# Mutating a minibinder against RuvC

The surface this binder covered on RuvC, the bacterial enzyme that cuts Holliday junctions, was mostly helical, with adjoining loops and a little strand. It mixed exposed hydrophobic side chains with polar groups, notably glutamines.

Target sequence: MQTPSAPSPVRILGIDPGSRITGYGVIELVGLVPRYVASGCIRTADGALEQRLAQIYAGLSEVVGLHRPTAVAIERVFMAKNPDSALKLGQARGAALVCMANHGLAVDEYAARQIKQAVTGQGGADKLQVQHMVTAILQLAAAPQADAADALAIALTHAYASQSPQALSTRGAGRRRSSGRWRLS

Starting binder, 69 residues: QTLEEMAREAARGGLLGFNQKLLVVRDDPDAIAELLRRFVELKGLSPEEAEEAREQADRMLDGYREVFE

Predicted structure:
Amino acid sequence: MQTPSAPSPVRILGIDPGSRITGYGVIELVGLVPRYVASGCIRTADGALEQRLAQIYAGLSEVVGLHRPTAVAIERVFMAKNPDSALKLGQARGAALVCMANHGLAVDEYAARQIKQAVTGQGGADKLQVQHMVTAILQLAAAPQADAADALAIALTHAYASQSPQALSTRGAGRRRSSGRWRLS
Amino acid sequence: QTLEEMAREAARGGLLGFNQKLLVVRDDPDAIAELLRRFVELKGLSPEEAEEAREQADRMLDGYREVFE
């Protein structure tokens, strides 16, 4: 006797890119409520830029292989304090995006204010407030490392936004709802 | 804004909309319970989904109070 099949989970990978430390967070939706799967950091060694970018790529490729996400979310870069920091962040971000493209994964982008609003209800929240809320929402025993917590916040933002008809990303269109009835099809 | 209007907006906005309205009424336990009840009805949640939504609401409210109060 077979049991009824469960709905397929949706796994969302959040990425917080950084030249020295890239955070990742994976959550799972079965129904409406997100649940924690994994999180951590990819730390690059001191060395040539191309070697560090390859480390980011390889680390994220390993995360994709292990956790098999079907959706990816990344923080939209708005401003850096100086041109060198902007270039390094953009390069790290590019490595992450190429990794996702090579895995056939579309990437949705969210601004920092959107992430803060979605996770805390306060668009002006600071990083510690965001990290606390991530810990509470996902029932974590302790706060994750800061970059991992930020990546989990990005993933949560996607989980929440993907359930709203108004919350379409600039990349990777959301699922269509038909006939005025809310359903996943 | 009435609780009925909040619930209808939450149903259209999914869990994001629900969380936002939940925080608006966070200091009124009766309003919280009624908002949840209406959200469950309007979204047609199964008993399991409804329990999960209730637990998520509790975690969101507790976390918010610890951070912002």

All structures and binding outcomes here were computed, not measured.

At the start, Leu15 and Leu16 in binder helix 2 rested against target Tyr160, while binder Leu15, Phe39 and Leu45 gathered around target Leu32. Binder helix 4 supplied the remaining contacts. Each round was compared with the working design, meaning the best variant up to that point.

## Round 1: leucine 15 to methionine, glycine 63 to tryptophan, tyrosine 64 to asparagine

Once these mutations were made, the binder was predicted to bind far more loosely, and no reliable pose emerged. Binder Leu15 had touched target Leu32 and Tyr160, while Tyr64 had hydrogen-bonded to target Gln122. Disturbing either, or crowding the interface with tryptophan, could have been responsible.

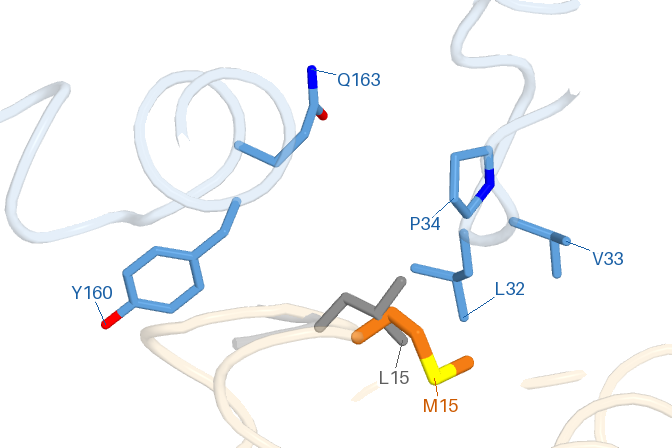
Leucine 15 to methionine, with the old side chain gray, the new one orange, and target Leu32, Tyr160 and Gln163 blue. Dashes in these pictures mark polar contacts in a single prediction; some don't hold up in repeat predictions, and the text doesn't count them.

## Round 2: leucine 15 to phenylalanine, glycine 44 to arginine

Put simply, this pair made the modelled binder stick less tightly. Phe15 kept the backbone hydrogen bond to target Gln163 but traded target Tyr160 for Pro34. Binder loop position 44 had no lasting contact either way, so a poorer fit of the ring seemed the likelier cause.

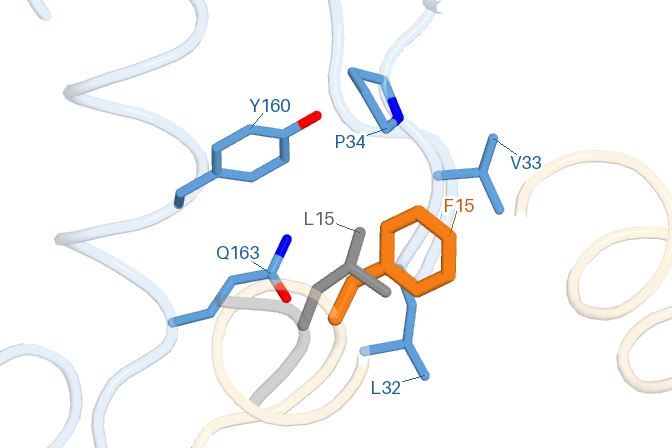
Leucine 15 to phenylalanine, with target Leu32, Pro34, Tyr160 and Gln163.

## Round 3: leucine 15 to glutamate, valine 67 to threonine

In summary, these mutations were a large predicted setback, leaving the binder's placement uncertain. Val67 in helix 4 had leaned on target Gln129 and His132. Both mutations put polar groups where nonpolar ones had packed, and burying glutamate's charge would probably be especially costly.

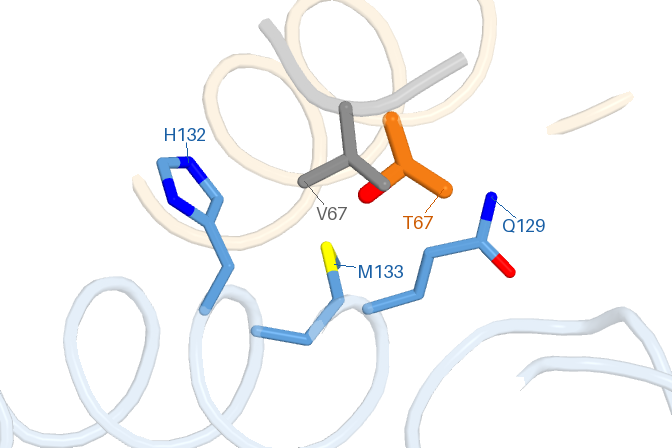
Valine 67 to threonine, overlaid on the earlier pose, with target Gln129, His132 and Met133.

## Round 4: lysine 43 to isoleucine, glutamate 52 to arginine, methionine 60 to tyrosine

These mutations, placed in the still unchanged starting design, shifted predicted binding very favorably, and the variant became the working design. In helix 4, Met60 had only grazed target Met133, whereas Tyr60 packed against target Met133 and Ile137. Ile43 in helix 3 newly brushed target Leu32, and Arg52 gave up the salt bridge to target Arg35. Better hydrophobic coverage plausibly outweighed that loss, though no mutation was tested alone here.

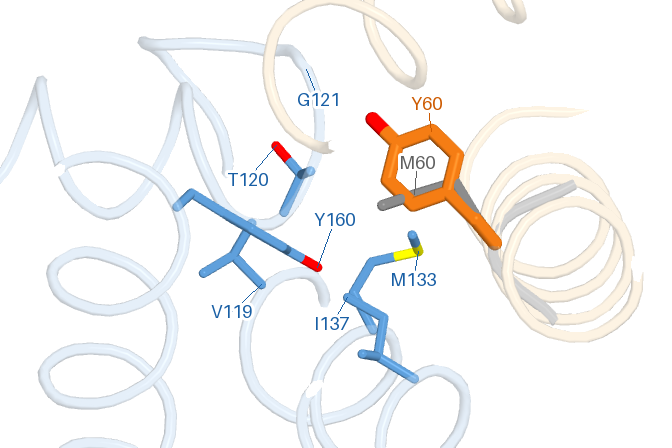
Methionine 60 to tyrosine, with target Thr120, Met133 and Ile137.

## Round 5: arginine 52 to tyrosine, tyrosine 60 to leucine

When this pair was introduced, predicted binding declined sharply. Leu60 still reached target Met133 and Ile137, and Tyr52 settled against target Val33. However, binder Leu15 and Gln56 lost that valine, and Phe39 lost target Leu32. Either mutation may have unsettled the packing along this target loop.

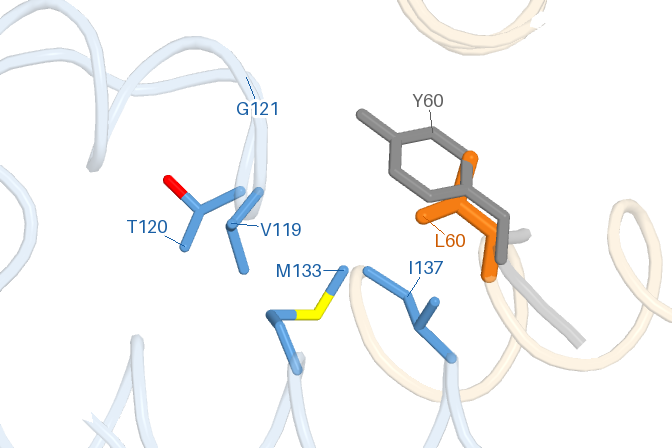
Tyrosine 60 to leucine, with target Thr120, Met133 and Ile137.

## Round 6: leucine 15 to glycine, tyrosine 64 to phenylalanine

With these mutations, computed binding weakened greatly, and no dependable pose was found. Glycine removed the side chain spanning target Leu32, Val33 and Tyr160, and may have loosened helix 2. Phenylalanine lacked the hydroxyl for hydrogen bonding to target Gln122. The effects could not be separated.

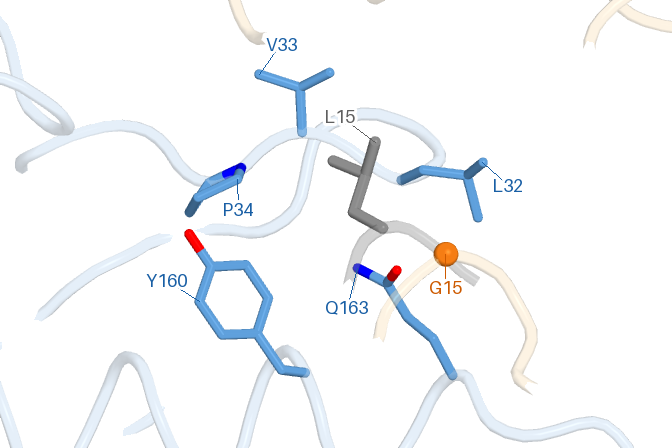
Leucine 15 to glycine, overlaid on the earlier pose, with target Leu32, Val33 and Tyr160.

## Round 7: glycine 13 to tyrosine, glycine 63 to asparagine

Once both glycines were replaced, the binder was expected to bind much more loosely. Each had only skimmed the target. Tyr13 in helix 1 now met target Tyr160 and Ser164, and Asn63 in helix 4 hydrogen-bonded to target His132. But the pose moved, separating binder Leu15 from target Tyr160 and binder Leu16 from target Ala118. The glycines probably allowed a close approach that the new contacts could not replace.

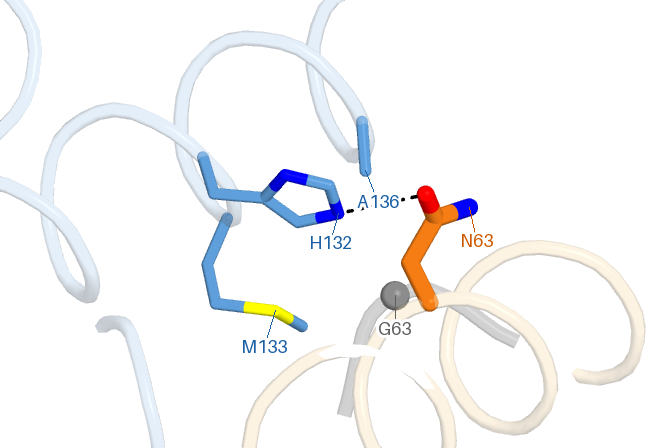
Glycine 63 to asparagine, with target His132, Met133 and Ala136.

## Round 8: arginine 12 to tyrosine

Put simply, arginine 12 to tyrosine made the binder stick far less tightly in the prediction. Arg12 in helix 1 had lightly touched target Ser164 and Pro165, while tyrosine found no stable partner. Binder Leu15 also lost target Val33 and its backbone hydrogen bond to target Gln163, suggesting an indirect effect.

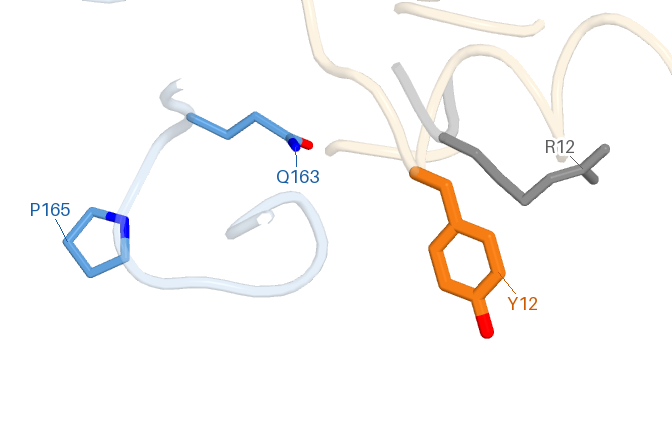
Arginine 12 to tyrosine, with target Gln163 and Pro165.

## Round 9: leucine 15 to phenylalanine, arginine 52 to glutamine, tyrosine 60 to phenylalanine

The verdict for this trio was a predicted setback. Gln52 hydrogen-bonded to the backbone of target Leu32, and Phe60 lay against target Thr120 and Met133 instead of Met133 and Ile137. Phe15 lost target Val33 and Tyr160. The resemblance to round 2 made position 15 a reasonable suspect.

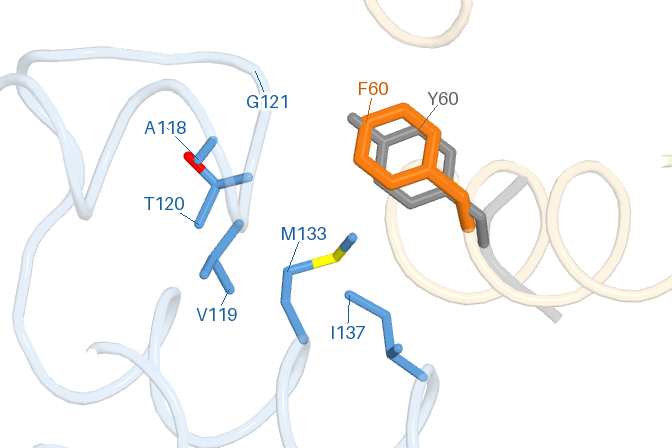
Tyrosine 60 to phenylalanine, with target Thr120, Met133 and Ile137.

## Round 10: arginine 12 to glutamine, tyrosine 60 to valine, phenylalanine 68 to aspartate

These mutations, placed in the working design, shifted predicted binding very unfavorably, leaving no trustworthy pose. Phe68, at the end of helix 4, had covered target Thr120, Gln122 and Gln129. Swapping it for a short, charged side chain while shrinking position 60 likely removed much packing, and losing Arg12 may have contributed.

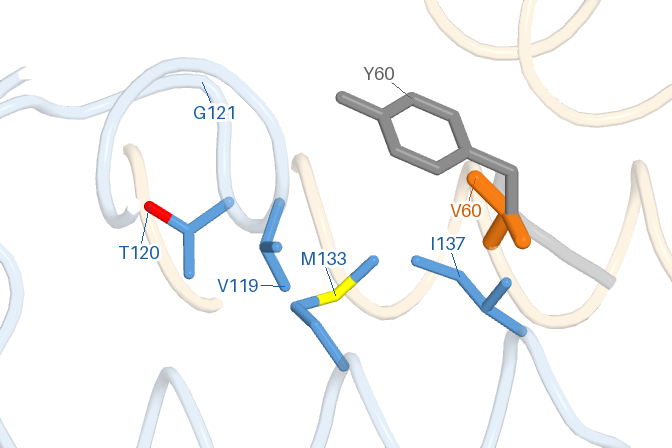
Tyrosine 60 to valine, with target Thr120, Met133 and Ile137.

## Round 11: arginine 12 to histidine

When arginine 12 to histidine was introduced, modelled binding declined. His12 rested on target Pro165, but binder Leu15 lost target Leu32 and Val33, and binder Phe39 also left that leucine. As with tyrosine, the cost seemed to arise elsewhere in the interface.

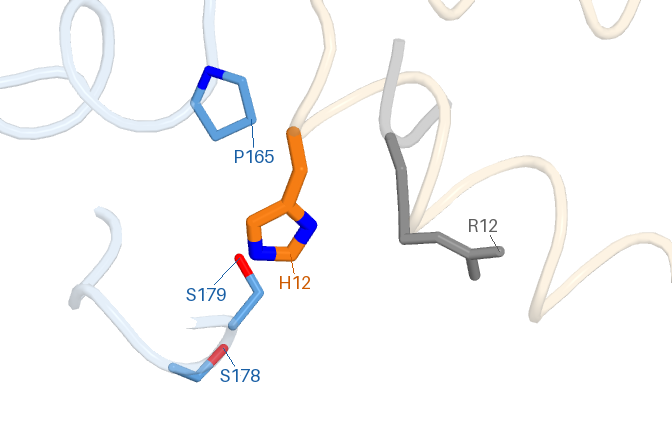
Arginine 12 to histidine, with target Pro165, Ser178 and Ser179.

## Round 12: phenylalanine 39 to isoleucine, phenylalanine 68 to leucine

With both rings replaced, predicted binding weakened. Ile39 in helix 3 no longer reached target Leu32, whereas Leu68 kept its predecessor's partners and added target Met133. Hydrogen bonds from binder Leu15 to target Gln163 and binder Arg59 to target Ile137 also disappeared. Shorter reach at position 39 was one possible cause.

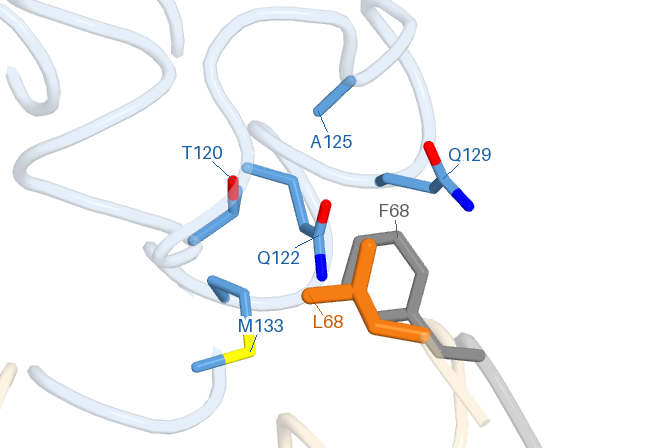
Phenylalanine 68 to leucine, with target Thr120, Gln122, Gln129 and Met133.

## Round 13: glutamate 66 to lysine, phenylalanine 68 to tryptophan

Once this pair was in place, the binder was predicted to bind more loosely. Trp68 added a hydrogen bond to the backbone of target Thr120, but Lys66 in helix 4 lost glutamate's hydrogen bond and packing with target His132. Binder Arg52 also came near the similarly charged target Arg35. These changes may have outweighed anything the larger ring offered.

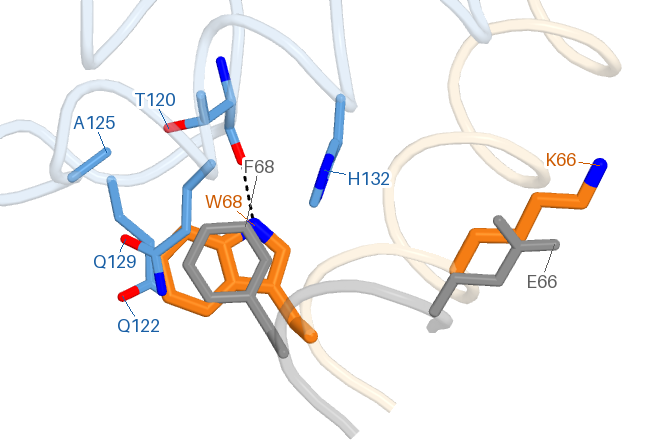
Phenylalanine 68 to tryptophan and glutamate 66 to lysine, with target Thr120, Gln122, Gln129 and His132.

## Round 14: arginine 52 to glutamate

Put simply, arginine 52 to glutamate made the modelled binder stick more tightly, and this return to the starting residue was carried forward. Both side chains merely brushed target Val33, so direct contacts did not explain the gain. A negative charge plausibly suited the neighborhood of target Arg35 better.

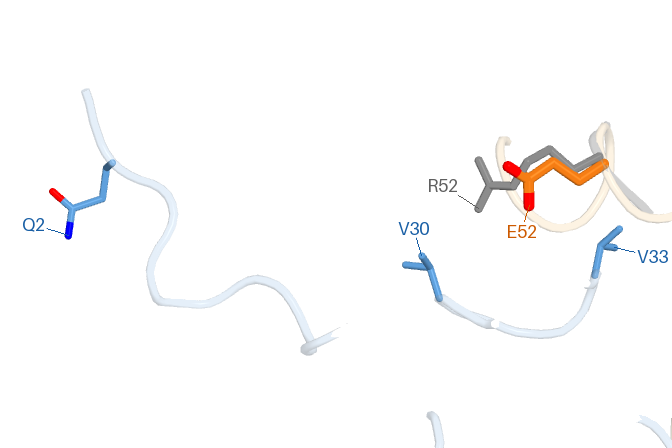
Arginine 52 to glutamate, with target Gln2, Val30 and Val33.

## Round 15: leucine 15 to lysine, glutamate 49 to aspartate

In summary, this pair was a large predicted setback. Lys15 held none of leucine's contacts, the pose moved, and binder Leu16 left target Tyr160. Position 49 in helix 4 had no persistent contact before or after, pointing to a charge on the hydrophobic patch as the likelier problem.

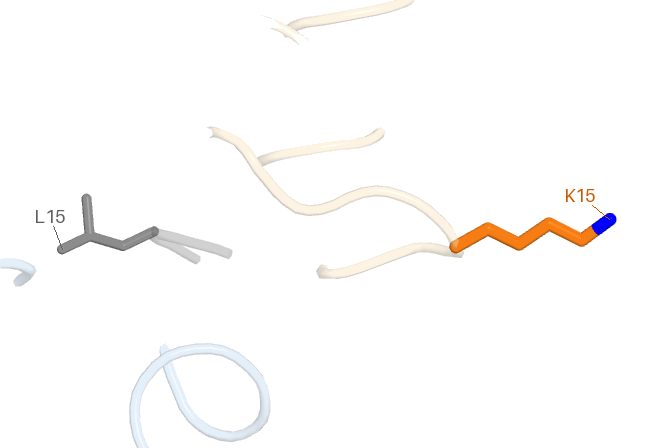
Leucine 15 to lysine, with the old binder overlaid on the new pose and no target residue near enough to draw.

## Round 16: asparagine 19 to alanine, glutamate 49 to phenylalanine, glutamate 52 to aspartate

These mutations, placed in the working design, shifted computed binding very unfavorably, and the binder could not be positioned reliably. Asn19 in helix 2 had only grazed target Tyr160, Glu52 had brushed target Val33, and Glu49 had no regular partner. Such light contacts did not explain so large a drop.

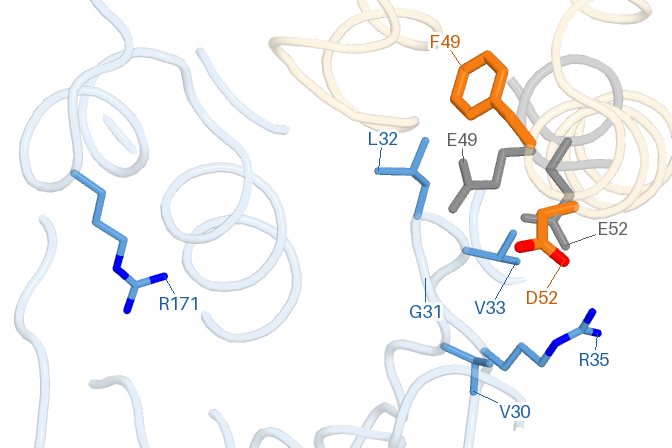
Glutamate 52 to aspartate and glutamate 49 to phenylalanine, with target Leu32, Val33 and Arg35.

## Round 17: glutamate 55 to arginine

When glutamate 55 to arginine was introduced, predicted binding held about steady, and the mutation was not kept. Binder Glu52 gained packing against target Val33, but neither residue at position 55 in helix 4 engaged the target consistently, which probably explained why reversing the charge was tolerated.

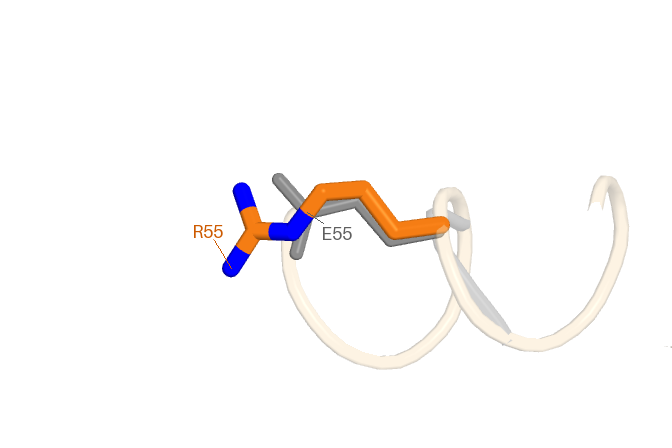
Glutamate 55 to arginine, with no target residue near enough to draw.

## Round 18: alanine 53 to valine, tyrosine 60 to phenylalanine

With these helix 4 mutations, predicted binding improved, and both were kept. Phe60 retained target Met133 and Ile137, while Val53 lightly touched target Leu32 as well as Val33, although binder Leu15 lost that leucine. A ring without a hydroxyl may have suited the nonpolar patch, or valine may have filled a little space. Neither was isolated.

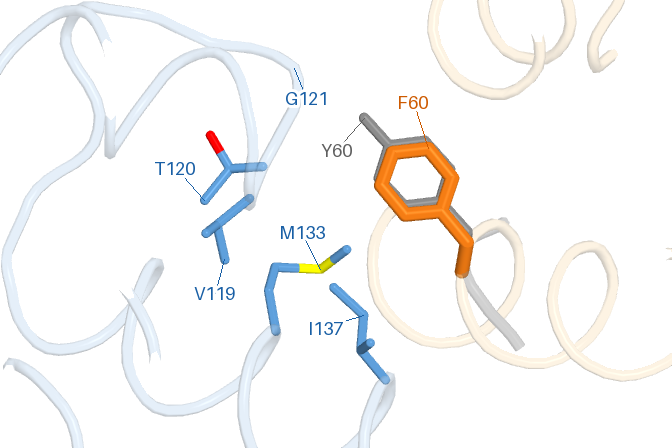
Tyrosine 60 to phenylalanine, with target Val119, Met133 and Ile137.

## The final design and what RuvC wants

The round 18 variant ranked highest, with predicted binding far better than the start. It differed from the start by lysine 43 to isoleucine, alanine 53 to valine and methionine 60 to phenylalanine, and its interface was modelled with confidence.

Final binder: QTLEEMAREAARGGLLGFNQKLLVVRDDPDAIAELLRRFVELIGLSPEEAEEVREQADRFLDGYREVFE

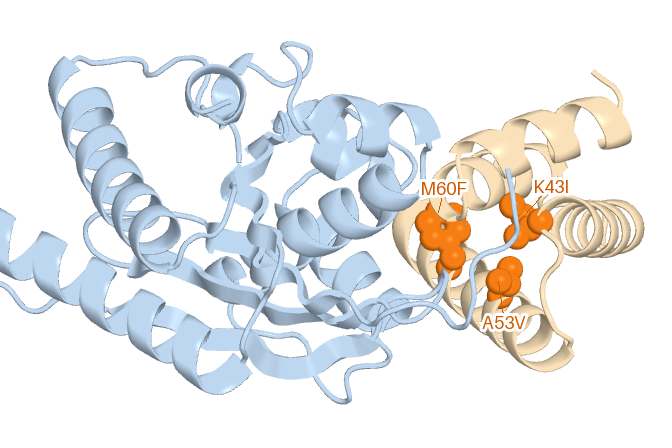
The final complex, with the target pale blue, the binder pale orange and side chains that differ from the start as orange spheres.

The predictions favored hydrophobic packing around target Leu32, Val33 and Tyr160, supplied by binder Leu15, Leu16, Phe39 and Leu45, together with an aromatic ring at binder position 60 over target Met133 and Ile137. Binder Val67 and Phe68 extended the packing to target Gln129. Polar partners completed the interface: binder Glu52 formed a salt bridge with target Arg35, and binder Arg59, Tyr64 and Glu66 hydrogen-bonded to target Gln139, Gln122 and His132, respectively.

In the binder, the predictions argued against arginine at position 52 and against tyrosine or histidine in place of Arg12. On the less direct evidence of combined mutations, they also favored keeping leucine at 15, above all avoiding a charge there, leaving glycine at 13 and 63, and preserving the rings at 39, 60 and 68.